Engineer: The target is a UPF0033 domain-containing protein: MAEANEELDVRGLNCPQPILRLRVGLKKIKPGQVLQVIATDPGSTRDIMTFCEQTDNTLLSSSQEAGNYIFFIQKD

The starting nanobody, numbered sequentially like the target, is: QVQLVESGGGLVQVGGSLRLSCVVSGSISSTYAMGWYRQAPGKRREMVADIKQLGSTKYAGSVKGRFTISRDNAKKTSYLQMNNVKPEDTGVYYCRLRTPEDYWGQGTQVTVSS

The predicted pose of the binder on its target:
Amino acid sequence: MAEANEELDVRGLNCPQPILRLRVGLKKIKPGQVLQVIATDPGSTRDIMTFCEQTDNTLLSSSQEAGNYIFFIQKD
Amino acid sequence: QVQLVESGGGLVQVGGSLRLSCVVSGSISSTYAMGWYRQAPGKRREMVADIKQLGSTKYAGSVKGRFTISRDNAKKTSYLQMNNVKPEDTGVYYCRLRTPEDYWGQGTQVTVSS
Repeated sequence: MAEANEELDVRGLNCPQPILRLRVGLKKIKPGQVLQVIATDPGSTRDIMTFCEQTDNTLLSSSQEAGNYIFFIQKD
Repeated sequence: QVQLVESGGGLVQVGGSLRLSCVVSGSISSTYAMGWYRQAPGKRREMVADIKQLGSTKYAGSVKGRFTISRDNAKKTSYLQMNNVKPEDTGVYYCRLRTPEDYWGQGTQVTVSS
């Protein structure tokens, strides 16, 4: 079972709000810690993957359940 | 069950080249970030190179310009091309698959000799 140090709920928000909130959420954790993100915007998978690609954060997993997009992101 | 198997280690002369391979077996997405770490005797395991899902790479300063990480998603394989090796590159090299479970290989020995 995946574990997260913090959770960020951005359901109901659309681009660019999930990414803006993600930046804030990542400031709340330390390197090596994991943030779980729950979104409903279907574009979030690509946006979050691209964000992690371009920053010092690593996307550990991306999944879907019951209309939600769930991400685990580790701060590098 | 996910397993990581490193290969390609061995003895290499100073200034020489060596290519390490890491094959991921089991049911897993090829889109996970992959990396190479190393541990010399008496030292902590350190990051050598990392490659993310879309191909972005990151290197330890001590290996920039000499080592290259790459991946073949179809073969679920990561490669570490080691060029112009130095004595300080000696150590056990571990493959890492960065998932919530955080999988590691058993390691492959690289020994740089003069």

Analyst: Every structure and effect here comes from computational prediction rather than measurement.

Engineer: Is Ser56Pro with Thr99Pro a predicted upgrade over the starting nanobody, our first reference?

Analyst: No, it's a large downgrade, with no reliable binding pose. Ser56, in CDR2, hydrogen-bonds to target Glu53 through both backbone and side chain, while Thr99, in CDR3, only brushes target Leu60. Proline lacks a hydroxyl and a backbone NH, which may matter at 56, but either swap could be responsible.

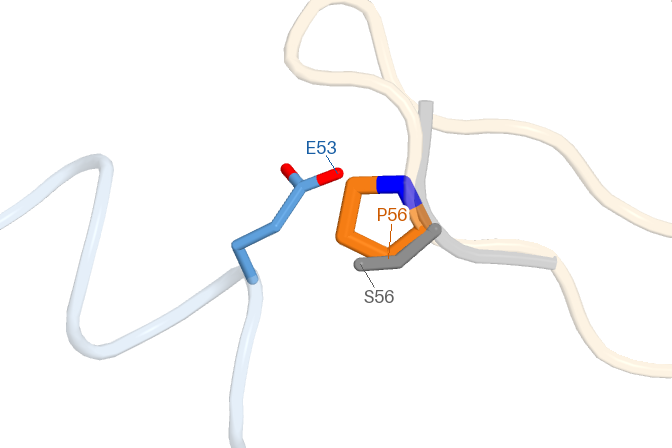
Ser56Pro overlaid on the reference pose near target Glu53, with the old side chain gray, the new one orange and target residues blue. In every panel, a dashed line is a polar contact in that particular model; the text goes by what most predictions agree on, which may be fewer bonds.

Engineer: Evaluate the effect of Tyr32Gln with Ala33Gln on affinity.

Analyst: Predicted affinity decreases, and the pose becomes uncertain. In CDR1, Tyr32 rests against target Leu60 and Ser61, and Ala33 grazes target Thr58. Losing the ring or crowding the alanine's space could each hurt.

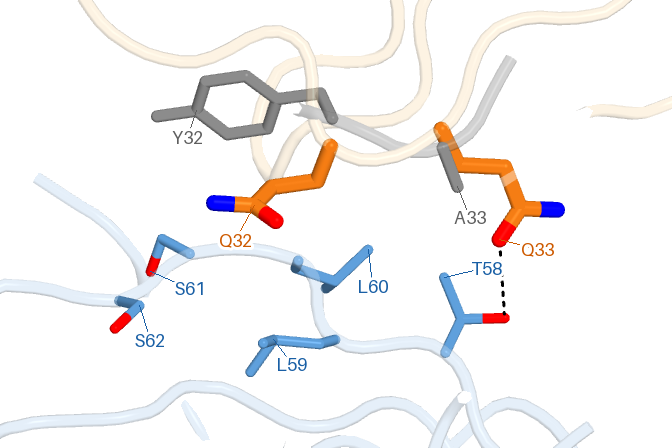
Tyr32Gln and Ala33Gln beside target Thr58 through Ser62.

Engineer: Does the Lys52Asn, Ser56Arg candidate gain or lose affinity?

Analyst: It loses heavily in the prediction, with no dependable pose. CDR2's Lys52 hydrogen-bonds to the backbone of target Cys52, Thr55 and Asn57, at a helix end, and forms a salt bridge with target Asp76. Shorter, neutral asparagine probably cannot replace it, though Ser56's hydroxyl disappears too.

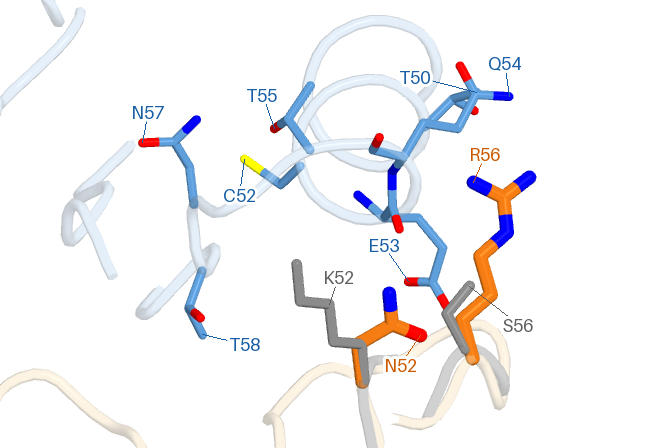
Lys52Asn and Ser56Arg overlaid on the reference pose near target Cys52, Glu53, Thr55 and Asn57.

Engineer: Is Tyr32Arg with Pro100Arg an upgrade for binding?

Analyst: No, a steep predicted downgrade, and the nanobody cannot be placed reliably. Tyr32 and CDR3's Pro100 both lie against target Leu60 and Ser61, with Pro100 also touching target Ala2. Flexible, charged side chains replace both rings, so their effects can't be separated.

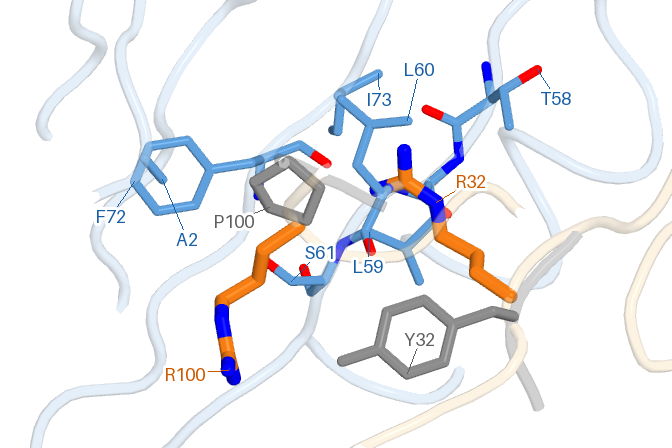
Pro100Arg and Tyr32Arg overlaid on the reference pose near target Ala2, Leu60 and Ser61.

Engineer: How do Gly55Ser and Ser56Thr together affect affinity?

Analyst: Predicted affinity increases, making this the reference. Both CDR2 positions keep backbone hydrogen bonds to target Glu53. Thr56 also keeps the hydroxyl bond and packing there, but not the bond to Glu53's backbone. Binder Tyr32 shifts from target Leu60 toward Met49, Leu59 and Ser62, while binder Lys52 loses its salt bridge and Gln53 its bond to target Leu59. The contacts don't clearly explain the gain; the pair may stiffen the loop.

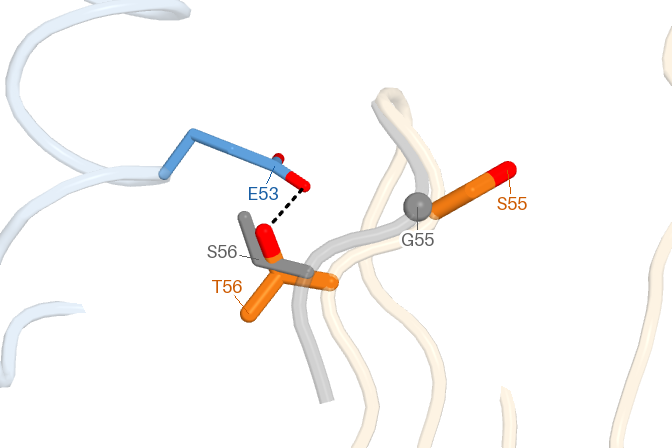
Ser56Thr and Gly55Ser beside target Glu53.

Engineer: Tell me whether Ala33Pro with Leu54Gly gains or loses affinity.

Analyst: It is predicted to lose a great deal, leaving no trustworthy pose. Ala33 only skims target Thr58 and Leu59, but CDR2's Leu54 sits against Met49 and Glu53 on the target helix. Glycine removes that packing, and proline may separately distort CDR1.

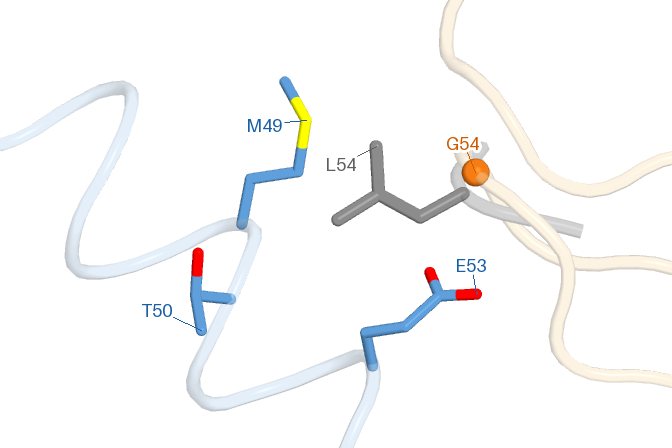
Leu54Gly overlaid on the reference pose near target Met49, Thr50 and Glu53.

Engineer: Is Lys52Asn with Thr99Tyr an upgrade over the reference?

Analyst: No, it's a major predicted downgrade, without a convincing pose. The lysine that bonds to the target's helix end is gone, and a bulky ring replaces Thr99's light touch on target Leu60. Both Lys52Asn candidates fare badly, which implicates that swap without isolating it.

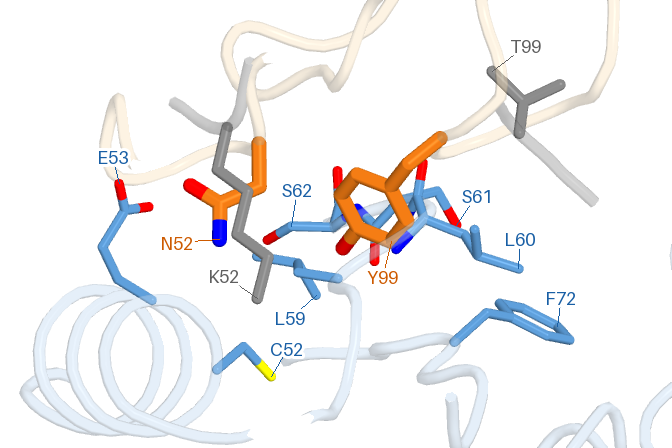
Lys52Asn and Thr99Tyr overlaid on the reference pose near target Cys52, Glu53 and Leu60.

Engineer: Evaluate Thr99Ser with Pro100Arg.

Analyst: There is no discernible effect on predicted affinity, so the reference stays. Ser99 brushes target Leu60 as threonine does. Arg100 gives up Leu60, keeps target Ser61 and Phe72, reaches Met1 and hydrogen-bonds to Ala2's backbone. Binder Thr31 gains packing and Lys52 regains its salt bridge, while Tyr32 loses packing. These trades apparently cancel.

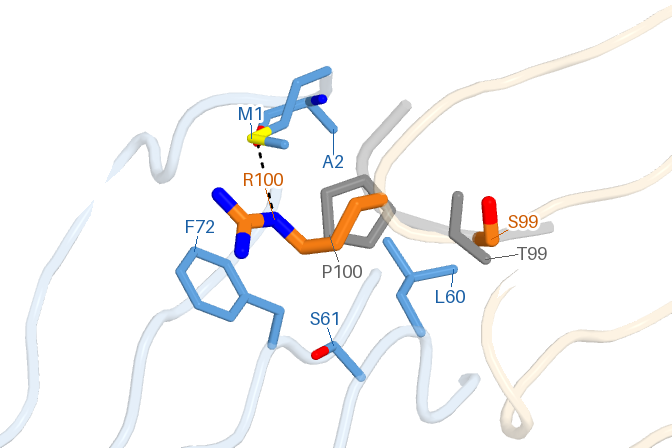
Pro100Arg and Thr99Ser beside target Met1, Ala2, Leu60, Ser61 and Phe72.

Engineer: Does Gln53Tyr gain or lose affinity?

Analyst: It gains predicted affinity and becomes the reference. This CDR2 position touches target Met49 before and after, while binder Leu54 lets go of that residue. An aromatic face plausibly suits methionine's nonpolar, sulfur-containing side chain better than an amide does.

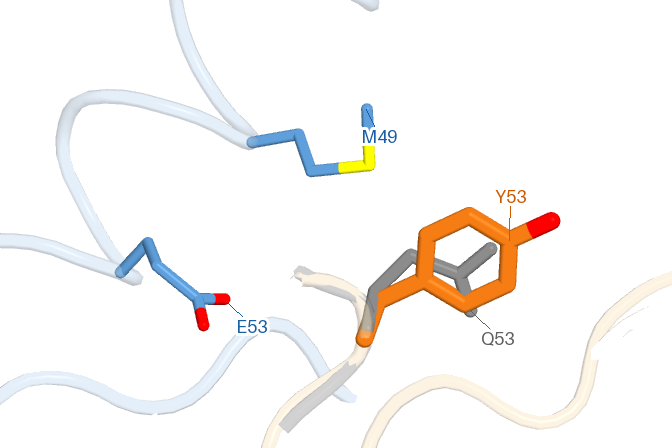
Gln53Tyr beside target Met49 and Glu53.

Engineer: Is Thr31Gly with Thr99Ser an upgrade?

Analyst: Yes, a large predicted upgrade, and the reference now carries both. CDR1's Thr31 has no stable target contact, whereas Gly31 makes backbone-to-backbone hydrogen bonds with Leu60 and Ser61 on a target strand. Binder Ser30 now bonds to target Ser62's backbone and Arg98 leans on target Leu60, while Tyr32 loses packing. Ser99 still only grazes Leu60. Glycine's small size and flexibility probably let CDR1 pair with the strand, though the swap isn't tested alone.

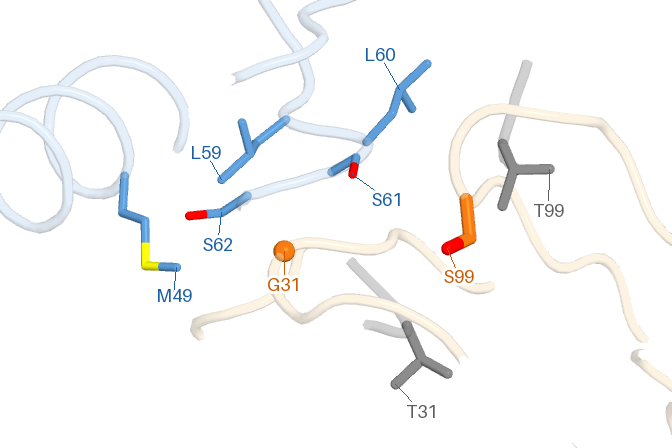
Thr31Gly and Thr99Ser near target Leu59 through Ser62, with the old binder overlaid on the new pose.

Engineer: What does Tyr32Trp do to affinity?

Analyst: Predicted affinity decreases sharply. Either ring makes only glancing contact with target Leu59 and Leu60, but with tryptophan, binder Gly31 loses its backbone bonds to the strand. Position 32 may help shape CDR1 despite touching little.

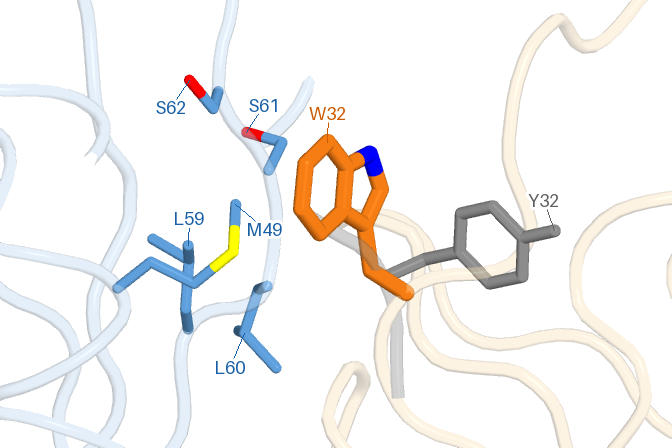
Tyr32Trp beside target Met49 and Leu59 through Ser62.

Engineer: Does Ser29Arg gain or lose affinity?

Analyst: It loses substantially in the prediction. Either residue at this CDR1 position just skims target Ser61, Ser62 and Ser63. Binder Lys52 and Leu54 gain packing, but Gly31's strand bonds vanish, as does Pro100's contact with target Ser61. A larger side chain here seems to disturb the neighboring backbone pairing.

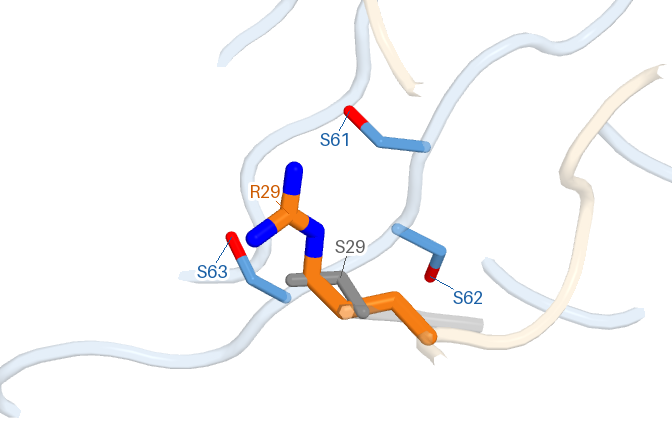
Ser29Arg beside target Ser61, Ser62 and Ser63.

Engineer: Is Gly31Ser with Tyr53Thr an upgrade for binding?

Analyst: No, it's a large predicted downgrade. Ser31 rests against target Leu59, Ser61 and Ser62 without glycine's backbone bonds, and binder Ser30 loses its bonds to Ser62, although Ser29 picks one up. Thr53 keeps tyrosine's contacts with target Met49 and Glu53, but offers less surface. The disrupted pairing fits a preference for glycine, though either swap may contribute.

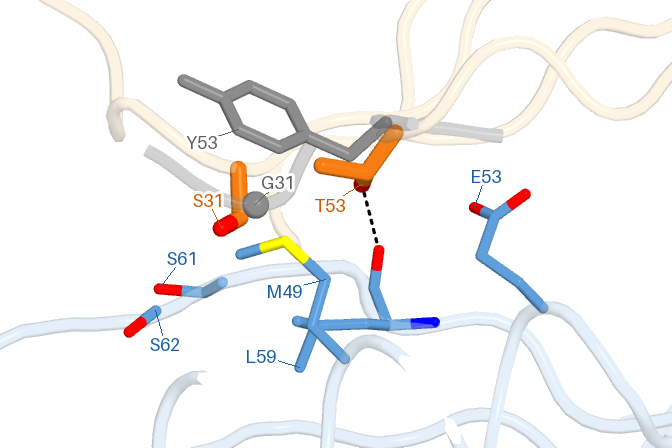
Gly31Ser and Tyr53Thr beside target Met49, Glu53, Leu59, Ser61 and Ser62.

Engineer: Evaluate the effect of Leu54Trp.

Analyst: Predicted affinity falls steeply. Tryptophan keeps leucine's contacts with target Glu53 and adds packing on Met49 and Thr50. Yet binder Gly31 loses its strand bonds, and Ser30's hold on target Ser62 loosens. Extra bulk at the helix may shift the nanobody enough to pull CDR1 away.

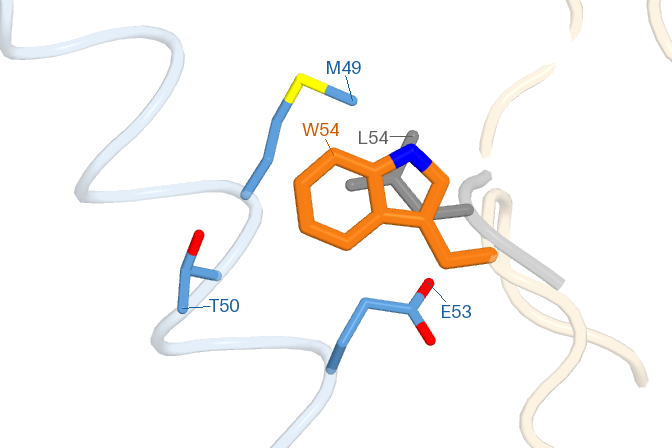
Leu54Trp beside target Met49, Thr50 and Glu53.

Engineer: Tell me whether Ser29Phe with Leu54Val gains or loses affinity.

Analyst: It loses a lot of predicted affinity. Phe29 spreads over target Leu59 through Ser62, where serine hardly reaches, and Val54 retains leucine's contacts with target Glu53. However, binder Ser30 loses its bonds to target Ser62, and Gly31 its bond to Leu60. That resembles Ser29Arg, though valine may share the blame.

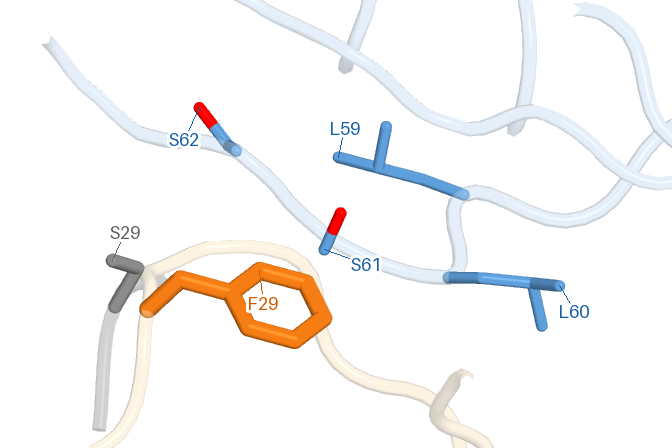
Ser29Phe near target Leu59 through Ser62, with the old binder overlaid on the new pose.

Engineer: Is Leu54Phe an upgrade over the reference?

Analyst: No, it's a predicted downgrade, though milder than tryptophan's. Phenylalanine keeps the contacts with target Glu53 and adds Met49, but binder Gly31 loses its bond to target Ser61. Again, added packing at the helix appears to cost pairing at the strand.

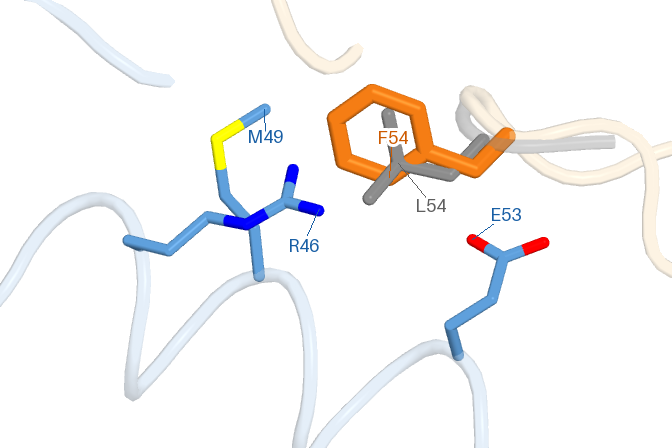
Leu54Phe beside target Arg46, Met49 and Glu53.

Engineer: How do Ser30Ile and Tyr32Met together affect affinity?

Analyst: Predicted affinity decreases greatly. Ile30 keeps the backbone pairing with target Ser62 but has no hydroxyl for serine's additional bond. Met32 gains a backbone bond to target Leu60, which tyrosine only brushes, while binder Gly31 loses its bond to target Ser61. The rearranged pairing seems poorer, with neither swap isolated.

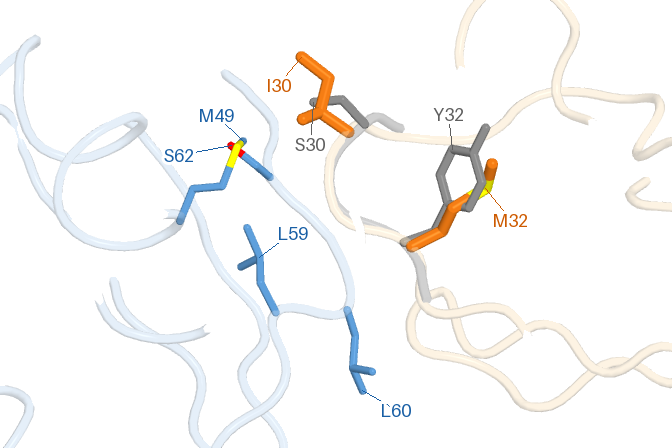
Ser30Ile and Tyr32Met beside target Met49, Leu59, Leu60 and Ser62.

Engineer: Does Tyr32Phe gain or lose affinity?

Analyst: It loses heavily in the prediction, although only a hydroxyl is removed. Tyrosine's light contact with target Leu59 and Leu60 disappears, along with binder Ser30's bonds to target Ser62 and Gly31's to Leu60. The hydroxyl may help position CDR1, but the contacts don't show how.

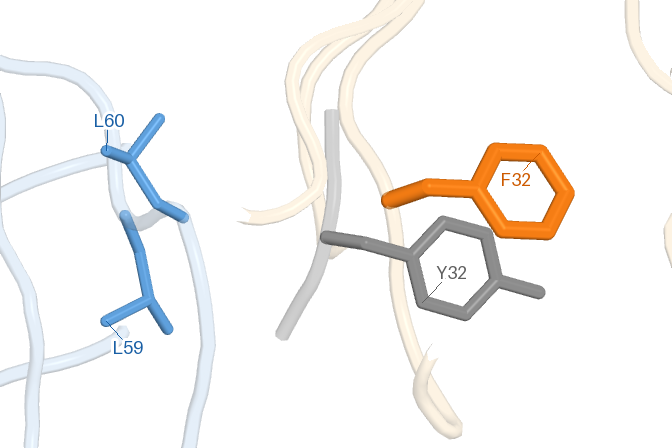
Tyr32Phe beside target Leu59 and Leu60.

Engineer: Is Leu54Tyr with Thr56Tyr an upgrade?

Analyst: No, it's a severe predicted downgrade, with no credible pose. Leu54 and Thr56 both hydrogen-bond to target Glu53, and Leu54 also rests against it. Large rings probably crowd this spot, consistent with the other aromatics at 54, though Thr56's short reach to Glu53 is also lost.

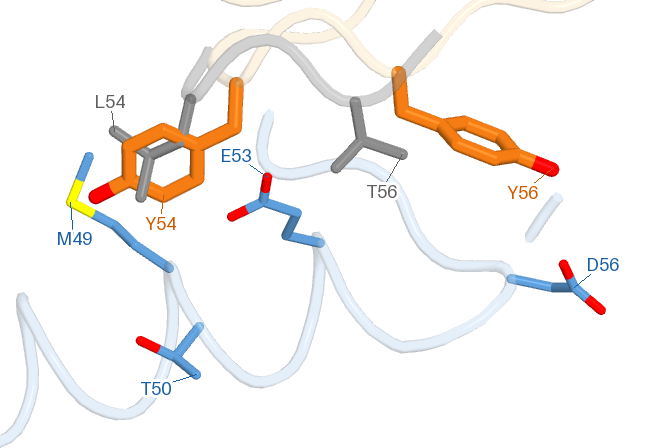
Leu54Tyr and Thr56Tyr overlaid on the reference pose near target Met49, Thr50, Glu53 and Asp56.

Engineer: Which design is best overall, and what does this target want?

Analyst: The best carries Thr31Gly, Gln53Tyr, Gly55Ser, Ser56Thr and Thr99Ser. It is predicted to bind far better than the start, with a confidently modelled interface: QVQLVESGGGLVQVGGSLRLSCVVSGSISSGYAMGWYRQAPGKRREMVADIKYLSTTKYAGSVKGRFTISRDNAKKTSYLQMNNVKPEDTGVYYCRLRSPEDYWGQGTQVTVSS

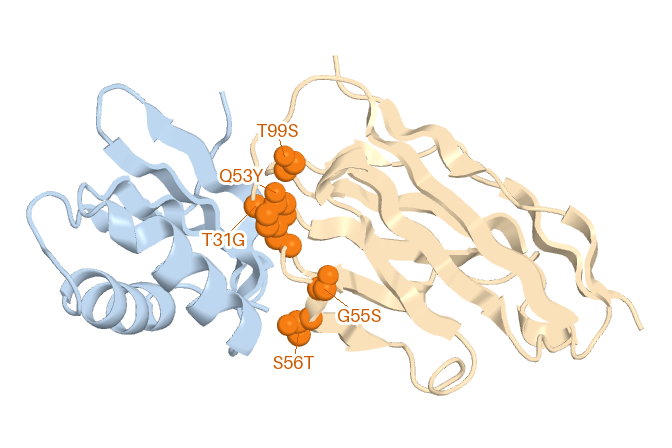
The final complex, with the target pale blue, the binder pale orange and side chains differing from the start as orange spheres.

Analyst: The predictions favor backbone pairing between CDR1 and the target strand from Leu60 to Ser62. On the binder, that means glycine at 31, small serines at 29 and 30, and tyrosine at 32, where even phenylalanine fares badly.

At the target helix, they favor binder Lys52 bonding to the backbone at the helix end and to target Asp76, an aromatic Tyr53 against target Met49, and a medium-sized Leu54 with a small, hydroxyl-bearing Thr56 against target Glu53. Ser55 arrives with Thr56, so its own contribution is unknown.

In CDR3, binder Arg98 touches target Leu60 and hydrogen-bonds to Gln74, though no swap tests it. Pro100 covers target Ala2, Leu60, Ser61 and Phe72, with arginine tolerated there in one pairing, and position 99 is best supported as serine or threonine.

The predictions argue against bulk at binder positions 29, 54 and 56, and against replacing Gly31, Tyr32 or Lys52. Above all, they disfavor extra side-chain packing that comes at the cost of CDR1's backbone hydrogen bonds.